# Design review: a minibinder against a putative Microscilla lipoprotein

The target was a putative lipoprotein from Microscilla.

Target sequence: MLMKNKVSLIFCIPIILLSSCQTKETQVQHSIQQLNQFTTQLLRKTKEKPDLITGIKDAQEYLTANKNNMRQHIELTKTTSRVQVSEKTMKAWQAAVTANLTKVETLKKVHIGQALQNEELAKQLNKLVKEYKDLLQK

Starting binder sequence: NKSFGFSSEDLINKIKALASEGTGEEDSEERRKKIRKFLKSALKQTDRKTAIKNIQEVLREAADGFTDEELDDLLEIVRKNQ

The predicted pose of the binder on its target:
């Protein structure tokens, strides 16, 4: 009976509505995972080639190809209020932003010796790090 | 005759000491200004090649103790003066 199936769906609707409130929470938690994956993949690109400058350029291409998707996650978090998402989750987002910024900024420190001796590498490395920071911070 | 301050080596050692302290809780903009002041003074008081070599050595030895903005300042000075 179609009505019997609709009563079953009606009992699921309150669960779906509660999941929609938790879905904002879950959406921010997903955005944390996406930020971590984005940063991990970016950093992996810098290491995949024996030539560092080629690796940095590959990472730049990855950033450019994926920055709009990542921007959407960042905008979701910026437009989410504390009423919609727990303080714990928003602090976790902020901690993830800080941790991932530090990882990418560390590229300059790890490669400082080569950057001092190769102007093109220094320029490409600064460009990558600056564009990543601009994406996350504005 | 005593010059108006520290030698170039002394100023570079002060910058290295700041890196060893880390960023701390102090106003990071004030620390950055202090580093810029030491760099500017160091470049005025010695052969520029020697000052640049000392700055490069600080970068190689103590990069971890600087903020990203401070690293940019140090790298820019090396680039402009080579």
């Amino acid at each position: 009976m179609l009505m019997k199936n609709k009563v079953s769906l009606i009992f699921c609707i309150p669960i779906i509505l509660l999941s929609s409130c938790q879905t904002k929470e879950t959406q921010v938690q997903h955005s944390i995972q996406q930020l971590n994956q984005f940063t991990t993949q970016l950093l992996r690109k810098t290491k995949e080639k024996p030539d560092l400058i080629t690796g940095i350029k590959d990472a730049q291409e990855y950033l450019t190809a994926n920055k709009n998707n990542m921007r959407q996650h960042i905008e979701l978090t910026k437009t989410t209020s504390r009423v919609q998402v727990s303080e714990k989750t928003m602090k976790a987002w902020q901690a993830a932003v800080t941790a991932n910024l530090t990882k990418v900024e560390t590229l300059k420190k790890v490669h400082i010796g080569q950057a001092l001796q190769n102007e093109e590498l220094a320029k490409q490395l600064n460009k990558l790090v600056k564009e990543y920071k601009d994406l996350l911070q504005k | 005759n005593k010059s108006f301050g520290f030698s170039s080596e002394d100023l570079i050692n002060k910058i290295k000491a700041l890196a060893s302290e880390g960023t701390g809780e102090e106003d990071s903009e004030e620390r950055r200004k202090k580093i810029r002041k030491f760099l500017k003074s160091a470049l005025k008081q010695t052969d520029r090649k020697t000052a640049i070599k000392n700055i490069q050595e600080v970068l190689r030895e103590a990069a971890d103790g600087f903020t990203d903005e401070e690293l940019d300042d140090l790298l820019e000075i090396v680039r402009k003066n080579q």

Every structure and effect on binding described here was computed, not measured.

## D64I

In a word, the prediction for D64I was worse. Asp64, on binder helix 3, had only grazed target Lys109, and with isoleucine there the binder could not be placed reliably on the target. A negative charge near that lysine may have mattered more than the light contact suggested. The starting design remained the current lead.

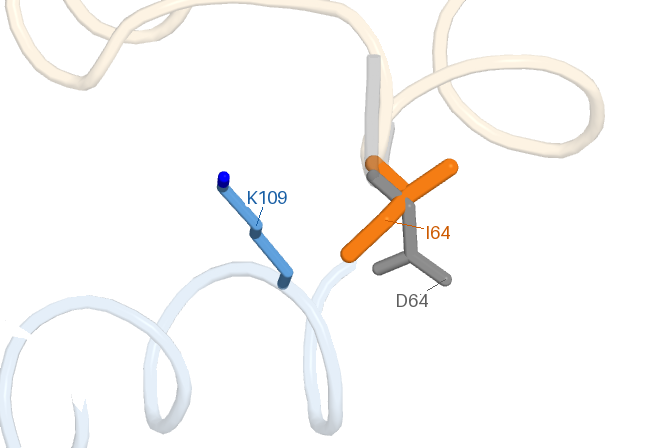
D64I near target Lys109, with the old side chain in gray, the new one in orange and the target in blue. The close-ups each come from a single predicted structure, whose polar contacts are dashed; some don't hold up in repeat predictions, and the text doesn't count them.

## I52V

Note on I52V: predicted binding stayed put. Neither isoleucine nor the smaller valine made a lasting contact with the target from this helix 3 position, which probably explained the indifference. The substitution was not kept.

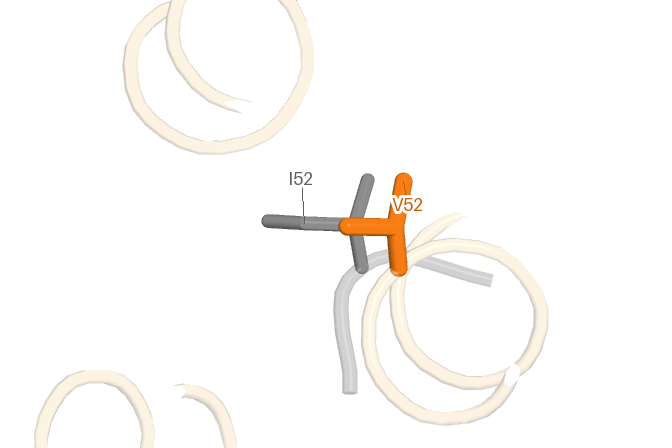
I52V, with no target residue close enough to be drawn.

## D68R

D68R, applied to the current lead, yielded a binder predicted to hold the target more loosely. Asp68, on binder helix 4, had formed salt bridges with target Lys108 and Lys133 while lying against Lys108 and the like-charged Glu105. The arginine design had no dependable binding geometry and was dropped. Facing the lysines with a positive charge probably cost more than any attraction to Glu105 could repay.

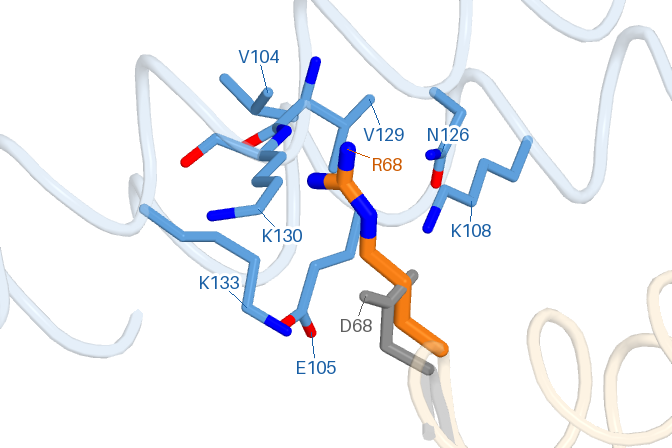
D68R laid onto the earlier design's pose, among target residues including Glu105, Lys108 and Lys133.

## F66M

F66M: predicted binding deteriorated against the current lead. Phe66, in the binder loop between helices 3 and 4, had hydrogen-bonded through its backbone to target Lys109. Methionine left the complex uncertain and was not kept. The contacts did not explain this, since methionine offers the same backbone groups.

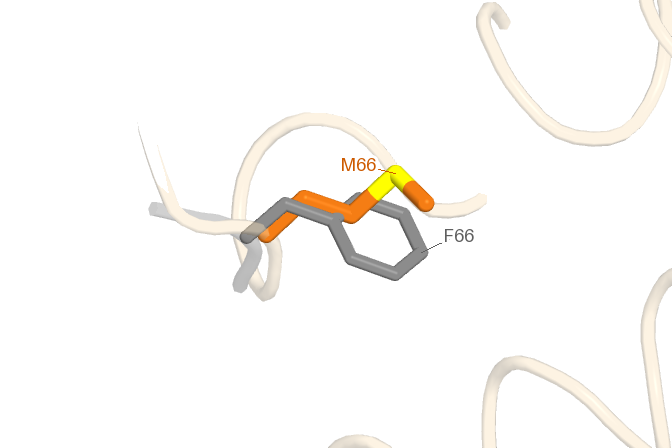
F66M, with no target residue near enough to appear.

## F66Y

The one-word verdict on F66Y, as modelled, was worse. Tyrosine preserved both the aromatic ring and the backbone groups available to target Lys109, yet no trustworthy arrangement emerged. Together with the methionine result, this suggested that phenylalanine helped shape the binder's own loop, though the contacts could not confirm it. Phe66 stayed.

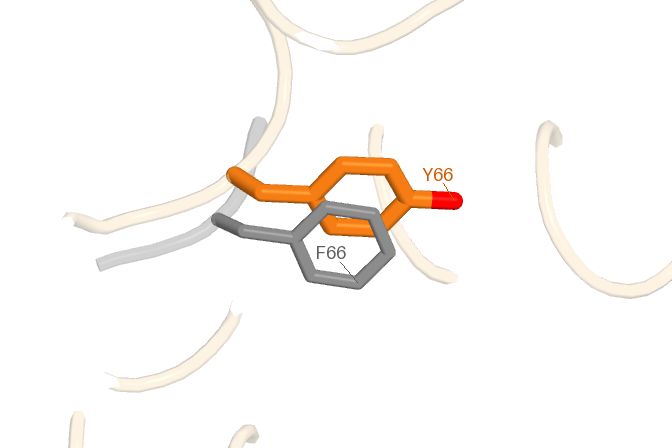
F66Y, with no target residue within drawing distance.

## D68H

Note on D68H: predicted binding went down. Histidine is bulkier than aspartate and mostly uncharged, so it was unlikely to replace the salt bridges to target Lys108 and Lys133. The binder's position became unclear, suggesting that losing the charge could hurt even without reversing it. The design was set aside.

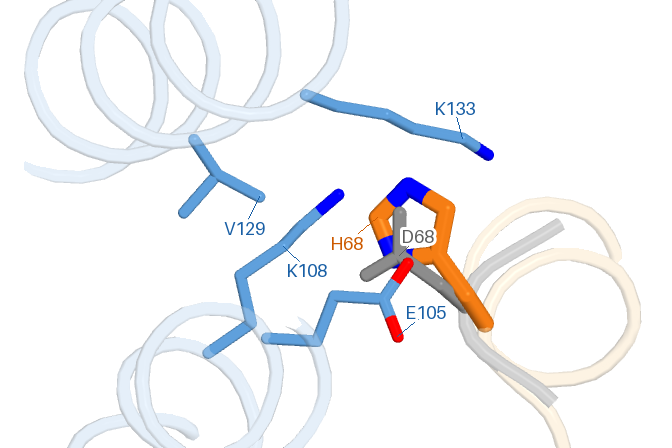
D68H with target Glu105, Lys108, Val129 and Lys133.

## Q56N

Applied to the current lead, Q56N yielded a far looser predicted binder. Gln56, on binder helix 3, had rested against target Leu116, whereas the asparagine design found no convincing fit and was discarded. Asparagine retains the polar amide but loses a methylene, so it may have offered a poorer surface to the nonpolar leucine.

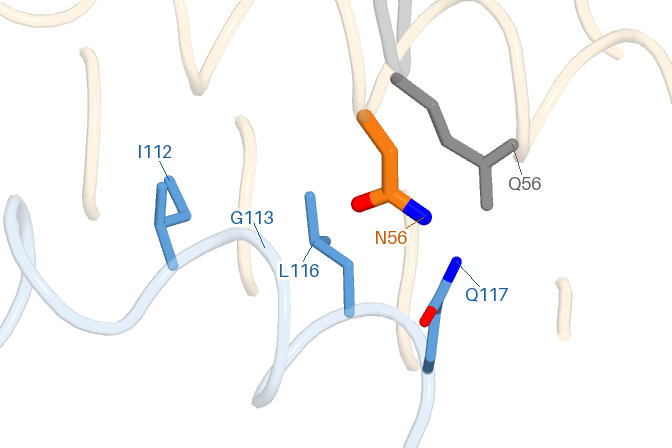
Q56N with target Ile112, Gly113, Leu116 and Gln117.

## D68E

D68E: computed binding fell below that of the current lead. Glutamate kept the charge that had paired with target Lys108 and Lys133, but the complex could no longer be modelled with confidence. Charge alone was apparently insufficient, and the shorter reach of aspartate probably mattered too. Binder Asp68 was retained.

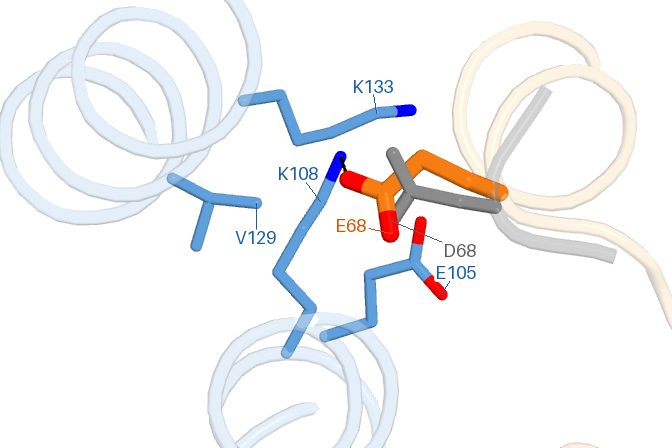
D68E with target Glu105, Lys108, Val129 and Lys133.

## R60Y

Summed up in a word, the forecast for R60Y was worse. Arg60, on binder helix 3, had leaned on target Leu116. Tyrosine gave no reliable placement and was not carried forward. Its rigid ring may have fitted less readily than the flexible arginine chain.

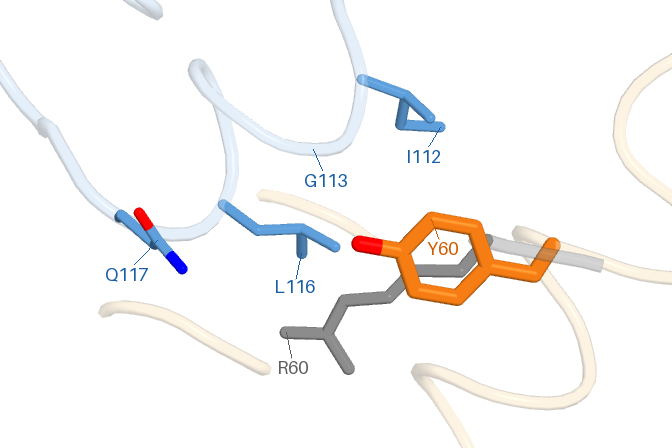
R60Y with target Ile112, Gly113, Leu116 and Gln117.

## L71F

Note on L71F: expected binding went down. Leu71, on binder helix 4, had sat against target Lys109, whose long side chain offers some nonpolar surface. With phenylalanine the binding mode was unresolved, perhaps because the larger, flat ring crowded the site. Leucine stayed.

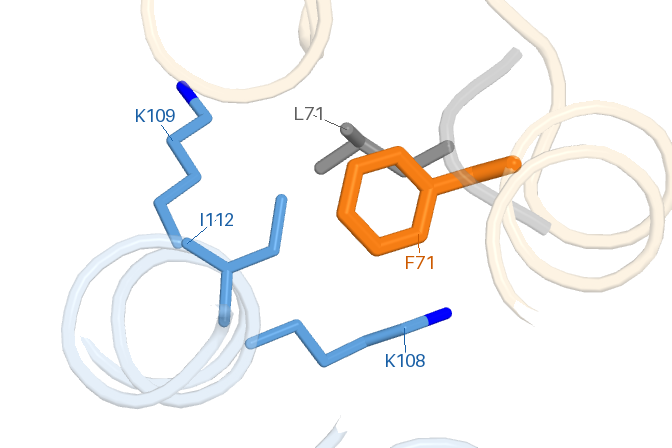
L71F with target Lys108, Lys109 and Ile112.

## L71Y

L71Y, made in the same lead, also yielded a looser predicted binder. No credible arrangement replaced the leucine's contact with target Lys109, even though tyrosine added a hydroxyl capable of hydrogen bonding. Both aromatic results pointed to a limit on size or shape, and this design was dropped too.

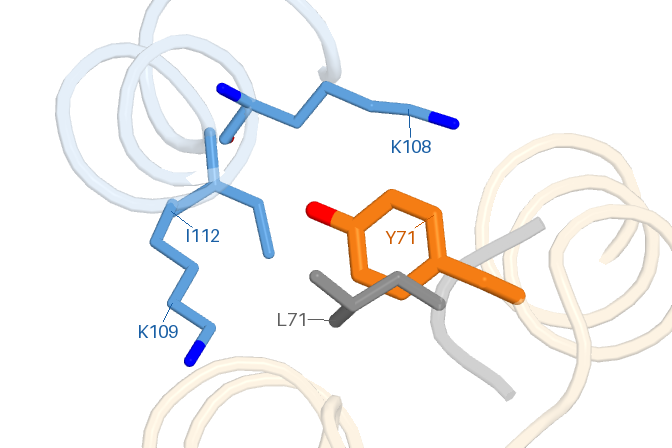
L71Y with target Lys108, Lys109 and Ile112.

## A63G

A63G: predicted binding deteriorated sharply against the current lead. Ala63, on binder helix 3, had only brushed target Lys109 and Ile112, yet removing its methyl group left the complex in doubt. Those light contacts hardly explained so large a loss, and the flexibility of glycine may have destabilized the helix. The starting design still led.

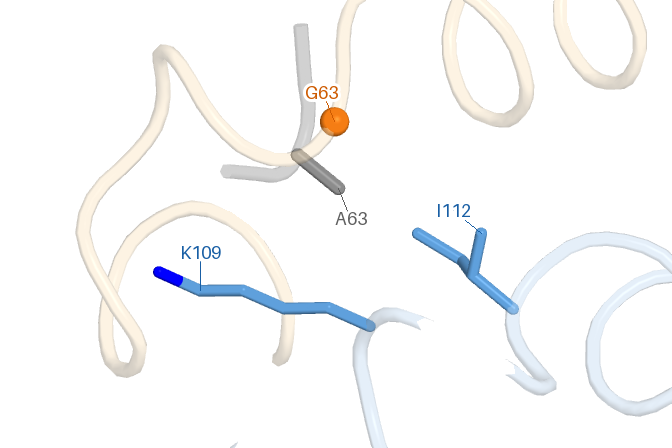
A63G with target Lys109 and Ile112.

## R79H

The word for R79H was better, and by a large predicted margin. Arg79, on binder helix 4, had scarcely reached target Glu119. Histidine hydrogen-bonded to the backbone of target Ala115 and settled against Leu116 and Glu119. Nearby, binder Leu75 gained contact with target Ala115, and binder Val78 with target Leu116, while the backbone bond from binder Phe66 to target Lys109 disappeared.

The compact ring seemed to let this end of helix 4 sit snugly while presenting a polar nitrogen to the target backbone. This design became the current lead.

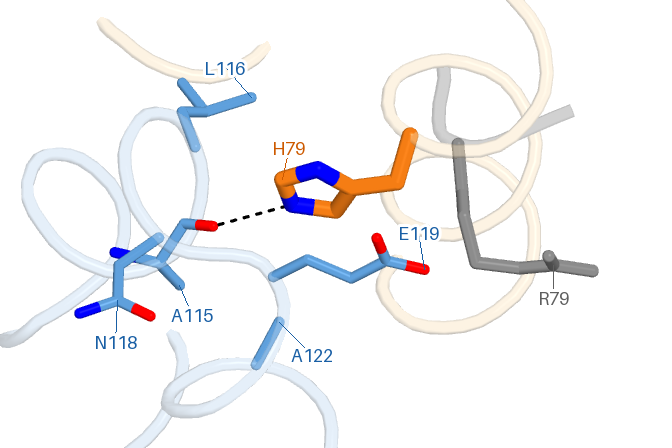
R79H with target Ala115, Leu116, Asn118, Glu119 and Ala122.

## H79M

Note on H79M: predicted binding dropped steeply from the new lead. Methionine still touched target Leu116 and Glu119 but lacked the hydrogen bond to Ala115. Binder Leu75 also lost contact with target Ala115, as did binder Ala63 with target Ile112. Nonpolar contact alone appeared insufficient, although the value of histidine's bond could not be separated from that of its shape. His79 was kept.

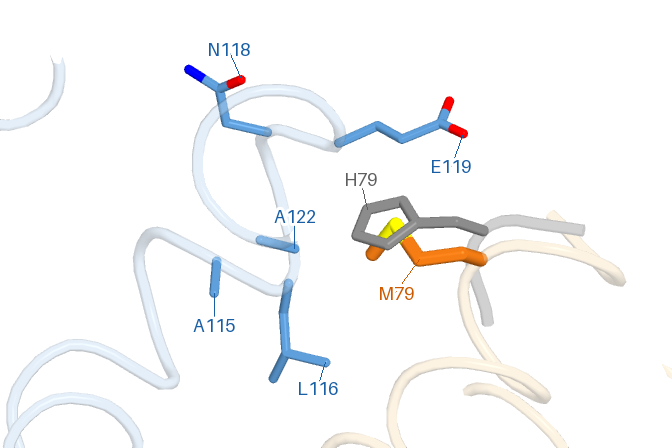
H79M with target Ala115, Leu116, Asn118, Glu119 and Ala122.

## D64E

D64E, applied to the current lead, yielded a binder predicted to be about equivalent. The longer glutamate lay against target Lys109, which aspartate had only skimmed, but the closer contact brought no clear benefit and was not carried forward. The position seemed to tolerate either acid better than isoleucine, though isoleucine had been tested in the starting design.

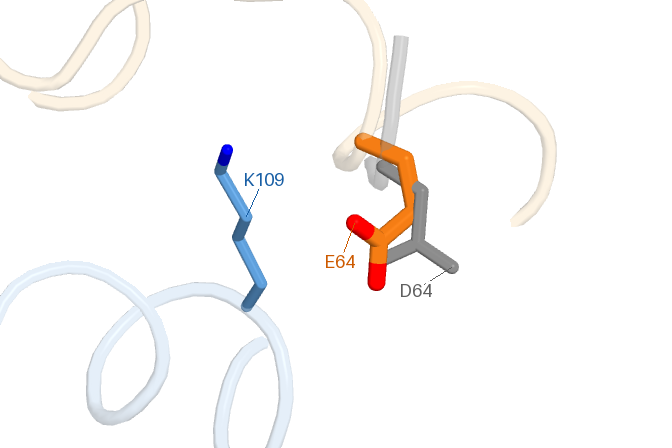
D64E beside target Lys109.

## Q56A

Q56A: predicted binding improved over the current lead. Where glutamine had contacted target Leu116, alanine nestled against Gly113, Leu116 and Gln117. Binder Ile52 now reached target Leu116, binder Leu71 gained target Ile112, and binder Ala63 shifted from target Ile112 to Lys109. Binder Leu59 and Arg60 both lost contact with target Leu116.

A small, helix-favoring side chain probably let helix 3 resettle against the shallow surface at target Gly113. Given the earlier asparagine result, shortening alone seemed insufficient, and removing the amide may have been important. This design, carrying both Q56A and R79H, became the current lead.

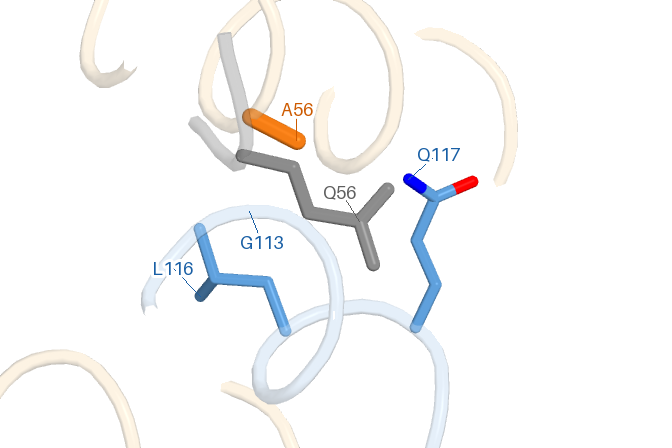
Q56A with the old binder laid onto the new pose, beside target Gly113, Leu116 and Gln117.

## I52V

In a word, I52V was predicted to be neutral in this lead as well. Binder Ile52 now touched target Leu116, and valine preserved that contact, so the extra carbon of isoleucine apparently added little. The current lead was unchanged.

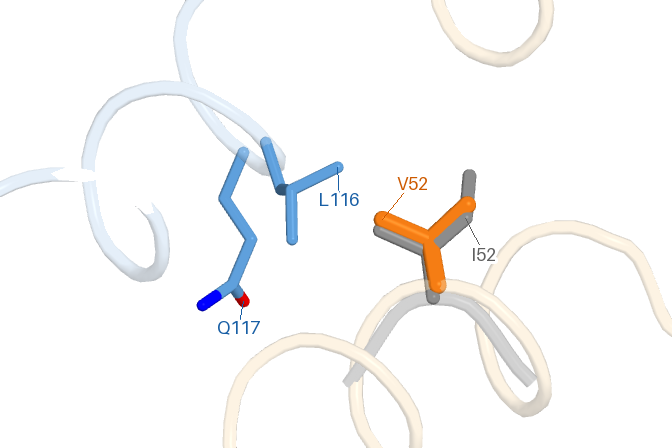
I52V with target Leu116 and Gln117.

## The resulting design: Q56A and R79H

The best design overall carried Q56A and R79H. It was predicted to bind far better than the starting design, and its interface was modelled with confidence.

Final binder sequence: NKSFGFSSEDLINKIKALASEGTGEEDSEERRKKIRKFLKSALKQTDRKTAIKNIAEVLREAADGFTDEELDDLLEIVHKNQ

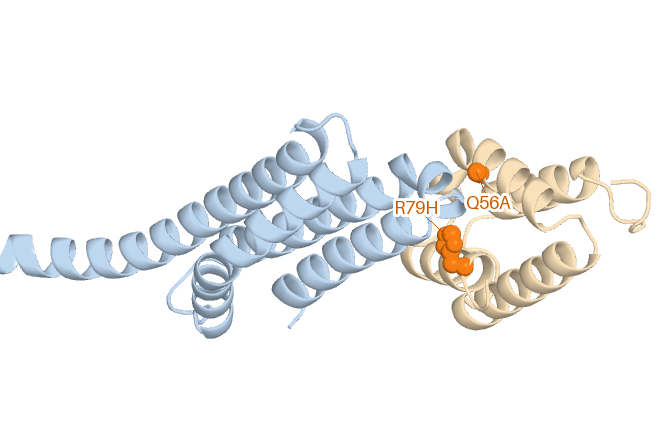
The whole final complex, with the target in pale blue, the binder in pale orange and the side chains changed by Q56A and R79H as orange spheres.

## What the predictions favored

The predictions favored compact, largely nonpolar side chains around target Ile112, Ala115 and Leu116. Binder Ile52, Ala56, Leu74, Leu75 and Val78 gathered around target Leu116, while binder Leu59, Leu71 and Leu75 covered target Ile112. Leu75 also reached target Ala115 and Ala122. Alanine was preferred at binder position 56 and leucine at 71, while 52 accepted isoleucine or valine. Positions 59, 74, 75 and 78 were never varied, so their roles rested on modelled contacts alone.

Polar contacts flanked this patch. On one side, histidine was favored at binder position 79, where it bonded to the backbone of target Ala115. On the other, aspartate was favored at binder position 68, bridging target Lys108 and Lys133 despite the nearby Glu105. Binder Asp72, also never varied, paired with target Lys108.

Within the binder, the predictions argued against aromatic rings at 71, tyrosine at 60, asparagine at 56, glycine at 63, isoleucine at 64, and methionine or arginine at 79. They also counselled care with apparently conservative substitutions, since neither glutamate for Asp68 nor tyrosine for Phe66 preserved computed binding in the starting design.